Scientist: A tyrosine on one of the target's helices lies against a cluster of phenylalanine and leucine from our 81-residue minibinder. The target is a GIY-YIG nuclease family protein from Sphingomonadales.

Target sequence: MSAKEGTVFILTNDAMPGFARLDFTTKDDLATRIRKINRSELPVPFRLYFAAQVANCELVERNMRYLFADYAEARDATYFKVNPDMLRAAIELAATAIVELPDEEIGISPQDREQMDKMRAYHDALRFEALNAEPGATLCFSRDRSVTCTAIGNGMVEFDGTAATPADASAKAMESLGFDWGEVAATEYWIPHAGPFAATPRTSAEAPGMDSVLTRMPNGREEASSSPVMFIRNNKI

Starting binder: SLKEEFEDVLFELYEENKKELKKYVKEDNEEELRKIIGSPKFQLEANYLLFKLFEKGEDTKILLNFEDYMIEYAKEMVKEE

Colleague: That is target Tyr122. Structures and outcomes here are all computed, with prediction standing in for an assay. Each mutant is compared with the parent, the best binder so far.

Scientist: I'm thinking about serine in place of the binder's Asp59, a loop residue with no lasting target contact. Worth it?

Colleague: Probably, yes. A gain in binding is predicted, so this becomes the parent. Ser59 has no partner either, but the pose shifts: binder Gln43 meets target Met16, binder Tyr73 meets target Leu214, and binder Glu4 forms a backbone hydrogen bond with target Arg216. The benefit may be indirect, through the loop's shape or charge.

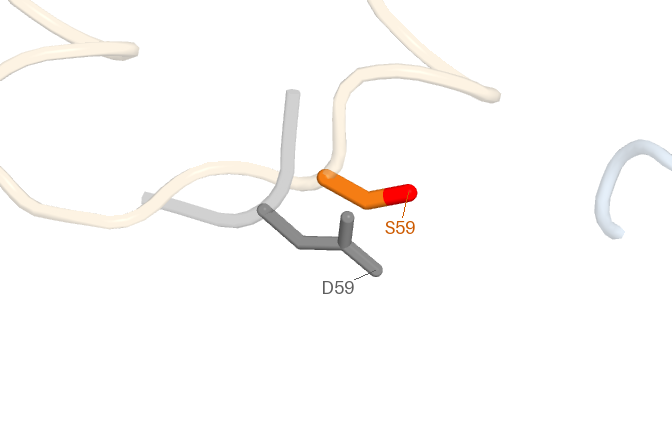
Serine (orange) in place of Asp59 (gray), with the old binder laid onto the new pose and the target, otherwise blue, too distant to draw. Only one of the repeated predictions is pictured each time, with dashes for its possible hydrogen bonds; a bond that most other predictions lack is treated as absent in the text.

Scientist: Next door, Glu58 also lacks a steady contact. Is methionine there a gain or a loss?

Colleague: Seemingly a gain in predicted binding, and it carries forward. Met58 makes no steady contact, but binder Thr60 now rests against target Glu129. Shedding negative charge may help this loop approach that glutamate.

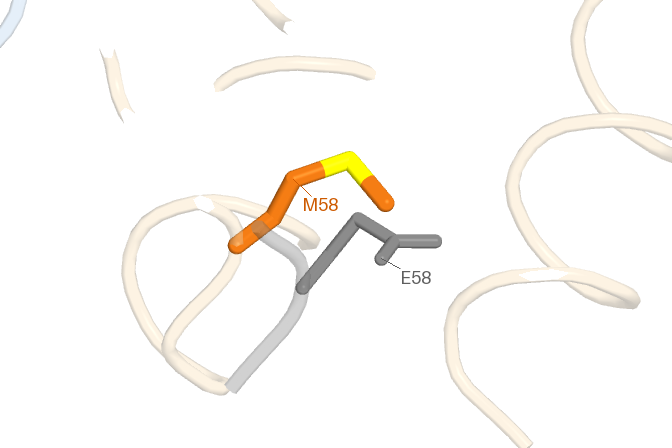
Methionine in place of Glu58, with no target residue near enough to show.

Scientist: Binder Ile36, in helix 2, grazes target Arg75. What consequence does tyrosine in its place have?

Colleague: None; modelled binding is about unchanged, and the parent stays. Tyr36 lies against Arg75, and binder Tyr24 gains a hydrogen bond to it, but extra contact with this arginine apparently adds little.

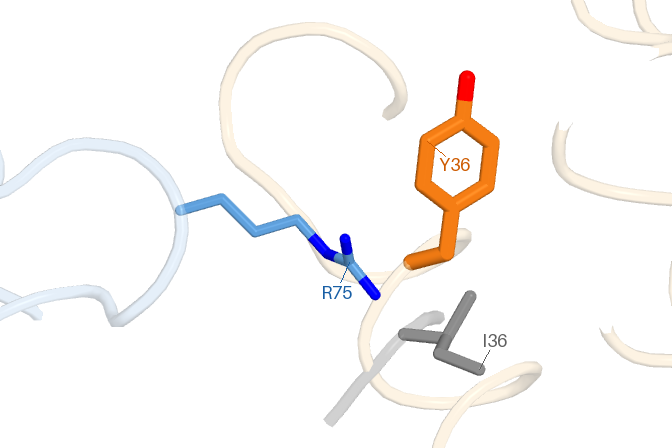
Tyrosine in place of Ile36, beside target Arg75.

Scientist: In binder helix 3, Lys41 has no steady partner, while Phe51 touches target Gln115, Lys118, Met119 and Tyr122. Do methionine in place of Lys41 and leucine in place of Phe51 make a weaker binder?

Colleague: Not weaker; predicted stronger, in fact, and both join the parent. Leu51 keeps those contacts except Gln115, and Met41 brushes target Met16, Leu42 and Tyr79. The pose shifts, bringing binder Leu44 against target Asn13, Ala15 and Leu42. The smaller leucine may let the helix settle, or methionine may suit the nonpolar surroundings better than lysine. Neither can be credited alone.

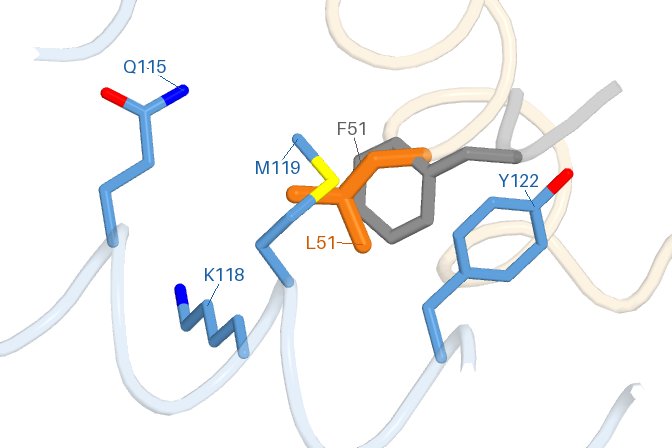
Leucine in place of Phe51, with target Gln115, Lys118, Met119 and Tyr122.

Scientist: Glu76, in binder helix 4, has no regular contact. Is valine worth putting there?

Colleague: Not for binding; no change is expected, so the glutamate stays. The binder shifts, with Val76 against target Met217 and Pro218, and its Thr60 hydrogen-bonded to target Asn154. The contacts don't explain why nothing is gained.

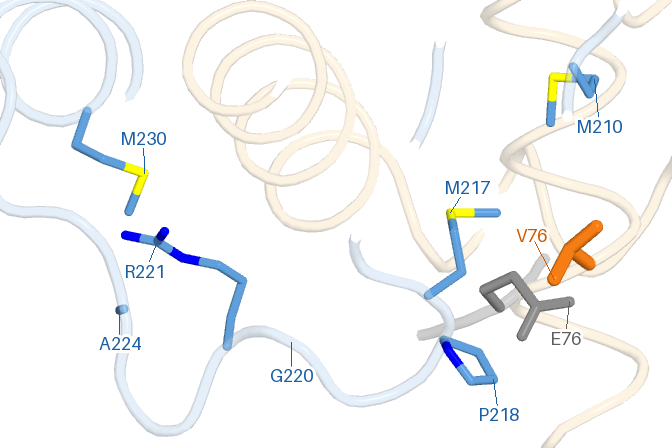
Valine in place of Glu76, near target Met217, Pro218 and Arg221.

Scientist: In binder helix 1, Asp8 has no steady contact and Tyr24 skims target Arg75. Would you call leucine in place of Asp8, with tryptophan in place of Tyr24, a gain or a loss?

Colleague: Seemingly neither; the prediction is a wash, and the parent stands. The pose moves, but neither new side chain engages the target, so their hydrophobic surface presumably goes unused.

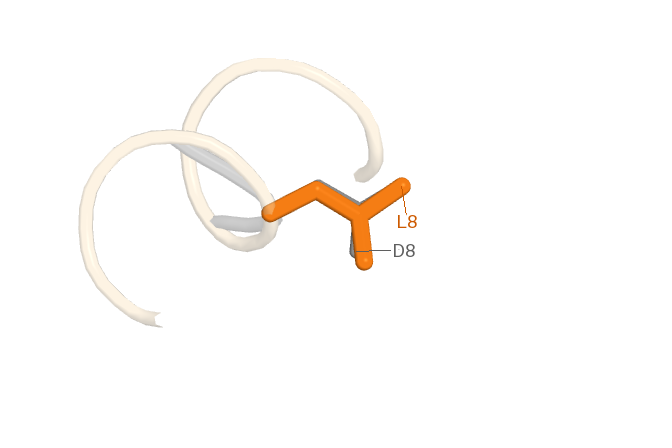
Leucine in place of Asp8, with the old binder overlaid on the new pose and no target residue in range.

Scientist: Binder Glu32, in helix 2, forms a salt bridge with target Arg75, and binder Glu55, in helix 3, forms one with target Lys118. What follows from asparagine in place of Glu32 and arginine in place of Glu55?

Colleague: Computed binding is essentially unchanged, and neither is kept. Asn32 loses its bridge, while Arg55 lies against Lys118 despite their like charges. The pose shifts, and binder Glu7 reaches target Thr215. Perhaps these bridges contribute little, as often happens when water competes for the charges.

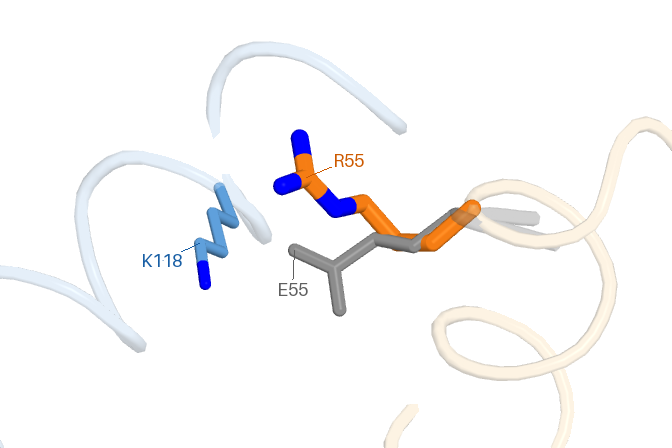
Arginine in place of Glu55, beside target Lys118.

Scientist: Near the binder's two ends, Glu7 rests on target Leu214 and Glu80 just reaches target Arg233. Do isoleucine in place of Glu7 and asparagine in place of Glu80 weaken it?

Colleague: Not weaker, just equivalent in the prediction, so the parent remains. In the altered pose, Ile7 meets target Val213 and Asn80 has no partner. Trading one nonpolar neighbour for another may be an even exchange.

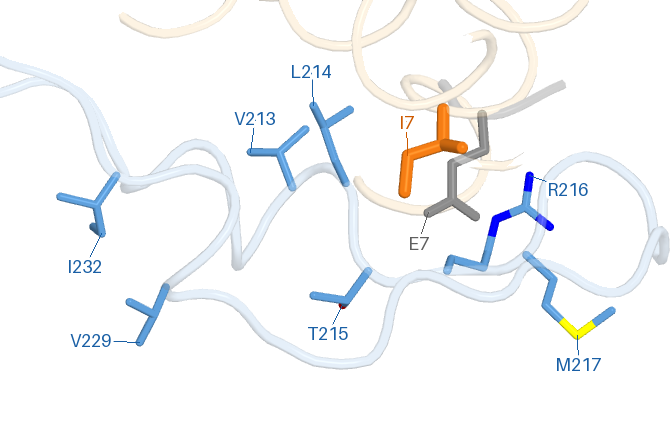
Isoleucine in place of Glu7, near target Val213, Leu214 and Thr215.

Scientist: In binder helix 4, Thr60 touches target Leu126 and Glu129, hydrogen-bonds to the latter, and has a backbone hydrogen bond with target Asn154. Binder Met77 has no steady contact. Is alanine in place of Thr60, with tryptophan in place of Met77, worthwhile?

Colleague: Not for binding; no change is expected, and neither carries forward. Ala60 retains only packing against Glu129, while Trp77 reaches target Met217 and Arg221. As the binder shifts, its Phe11 meets Arg221 and its Glu45 forms a salt bridge with target Arg233, but its Leu44 and Glu55 stop packing against target Asn13 and Lys118, respectively. Gains and losses may cancel.

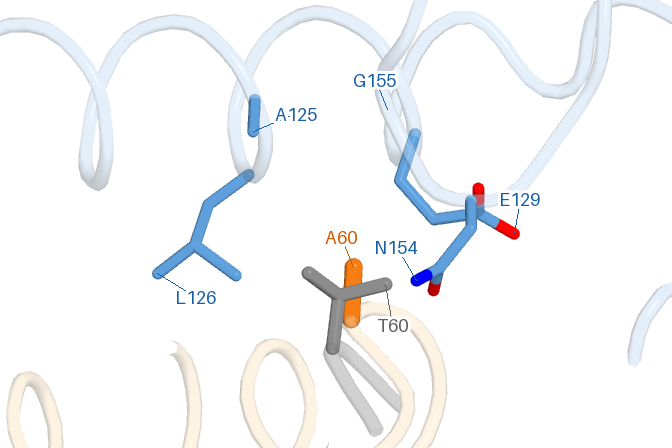
Alanine in place of Thr60, with target Leu126, Glu129 and Asn154.

Scientist: Leu10, in binder helix 1, lacks a target partner, and binder Glu80 grazes target Arg233. Tyrosine in place of Leu10 and methionine in place of Glu80: gain or loss?

Colleague: Seemingly neither, as modelled, so the parent holds. Tyr10 finds no partner, Met80 only brushes target Pro218, and the shift takes binder Leu44 off target Asn13. Probably too little new surface is buried to matter.

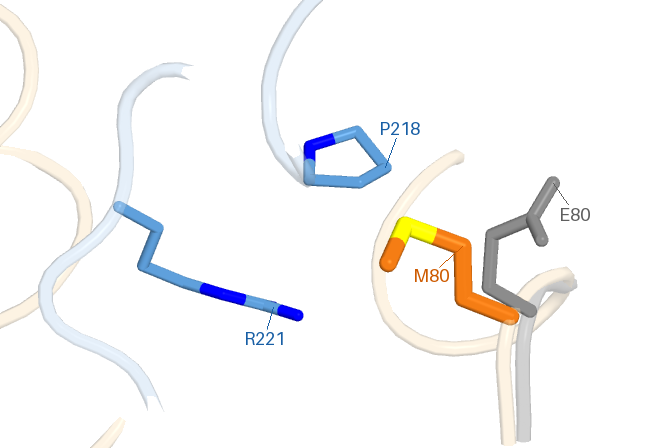
Methionine in place of Glu80, near target Pro218 and Arg221, with the old binder laid onto the new pose.

Scientist: Tyr48, in binder helix 3, sits against target Pro43 and Val44. What does lysine there do to binding?

Colleague: Nothing appreciable is predicted, and the tyrosine stays. Lys48 keeps only Pro43. In the shifted pose, binder Leu44 leaves target Asn13 and Leu42, and binder Glu55 stops packing against target Lys118. The contacts don't explain this tolerance.

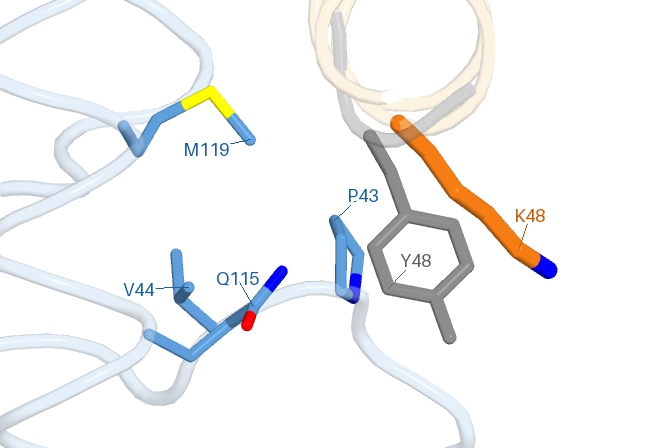
Lysine in place of Tyr48, beside target Pro43 and Val44.

Scientist: Phe11, in binder helix 1, has no consistent contact. Does tryptophan there make a weaker binder?

Colleague: No, an equivalent one by prediction, and it isn't adopted. The pose moves, but Trp11 also finds no steady partner, so the larger ring likely adds nothing.

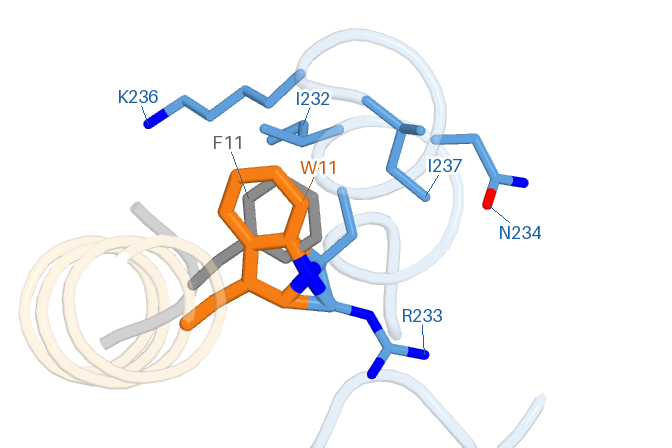
Tryptophan in place of Phe11, with target Ile232, Arg233 and Ile237.

Scientist: What about glutamine in place of Met77, which has no steady contact from binder helix 4? Worth it?

Colleague: Not for binding; no change is expected, so methionine remains. Gln77 is equally unengaged, which may explain the indifference, although the pose shifts and binder Glu55 loses its packing against target Lys118.

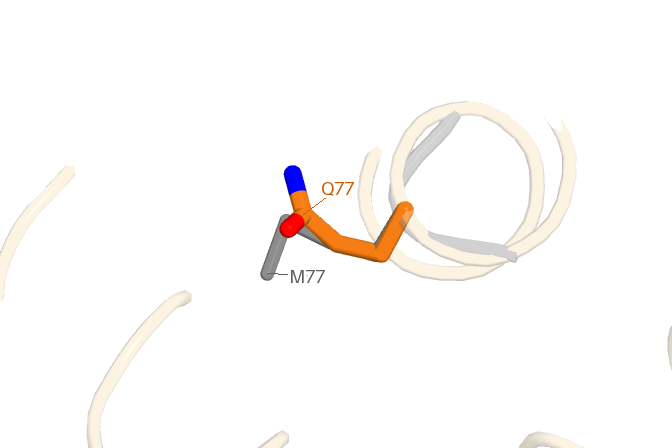
Glutamine in place of Met77, with the old binder overlaid on the new pose and no target residue close enough to draw.

Scientist: Binder Ile36 lightly touches target Arg75, and Leu50, in binder helix 3, skims target Tyr122. Is aspartate in place of Ile36, with asparagine in place of Leu50, a gain or a loss?

Colleague: A predicted wash, leaving the parent as it is. Asn50 settles against Tyr122 as the pose shifts. Arg75 gains a salt bridge from Asp36 and a hydrogen bond from binder Tyr24, but loses its bridge to binder Glu20, so it may simply be swapping partners. Binder Glu55 also stops packing against target Lys118.

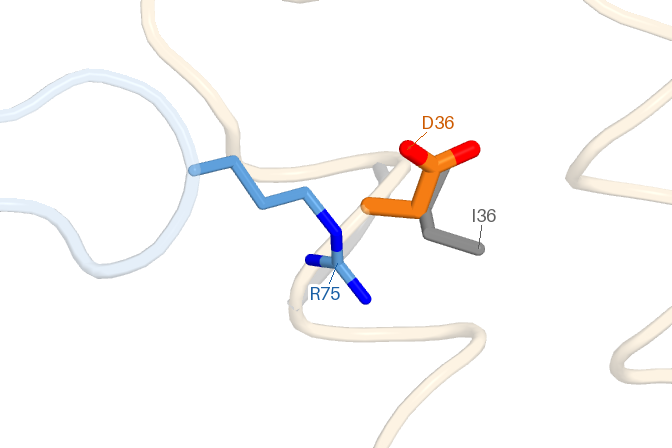
Aspartate in place of Ile36, beside target Arg75.

Scientist: Tyr69, in binder helix 4, leans on target Val213. What consequence does phenylalanine there have?

Colleague: None to speak of in computed binding, so the tyrosine is retained. Phe69 has no steady contact, while the shifted binder gains a hydrogen bond from its Thr60 to target Asn154. The hydroxyl appears dispensable.

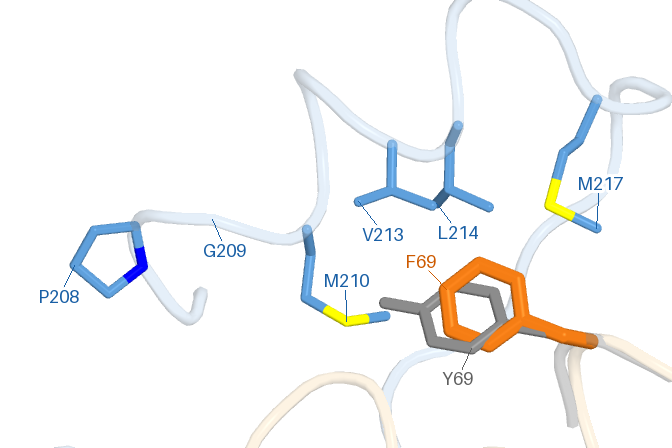
Phenylalanine in place of Tyr69, near target Met210, Val213 and Leu214.

Scientist: Which design is best overall?

Colleague: The one with Met41, Leu51, Met58 and Ser59, predicted to bind far better than the start, with a confidently modelled interface: SLKEEFEDVLFELYEENKKELKKYVKEDNEEELRKIIGSPMFQLEANYLLLKLFEKGMSTKILLNFEDYMIEYAKEMVKEE

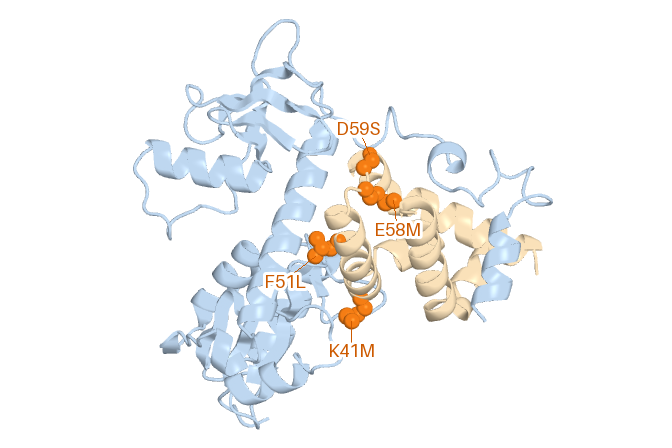
The whole final complex, with the target pale blue, the binder pale orange and the side chains that differ from the start as orange spheres.

Scientist: So what does this target want from a binder?

Colleague: The predictions favor a largely nonpolar face on helices 3 and 4. Binder Pro40 and Leu44 cover the patch around target Met16, and binder Asn47 hydrogen-bonds to the backbone of target Ala15. Binder Leu51, Phe54 and Leu63 surround target Tyr122, with binder Leu64 on target Leu126. Of these positions only 51 is varied, so the case for the others is structural.

They also favor methionine at 41 together with leucine at 51, and uncharged residues at 58 and 59, where the original acids are best avoided despite making no steady contact. Binder glutamates pair with target Arg75, Lys118 and Arg221, though those at 32 and 55 seem replaceable. Avoid counting on extra contacts around Arg75, or on added hydrophobic bulk in helix 1 or late in helix 4: those mutants leave predicted binding about where it is.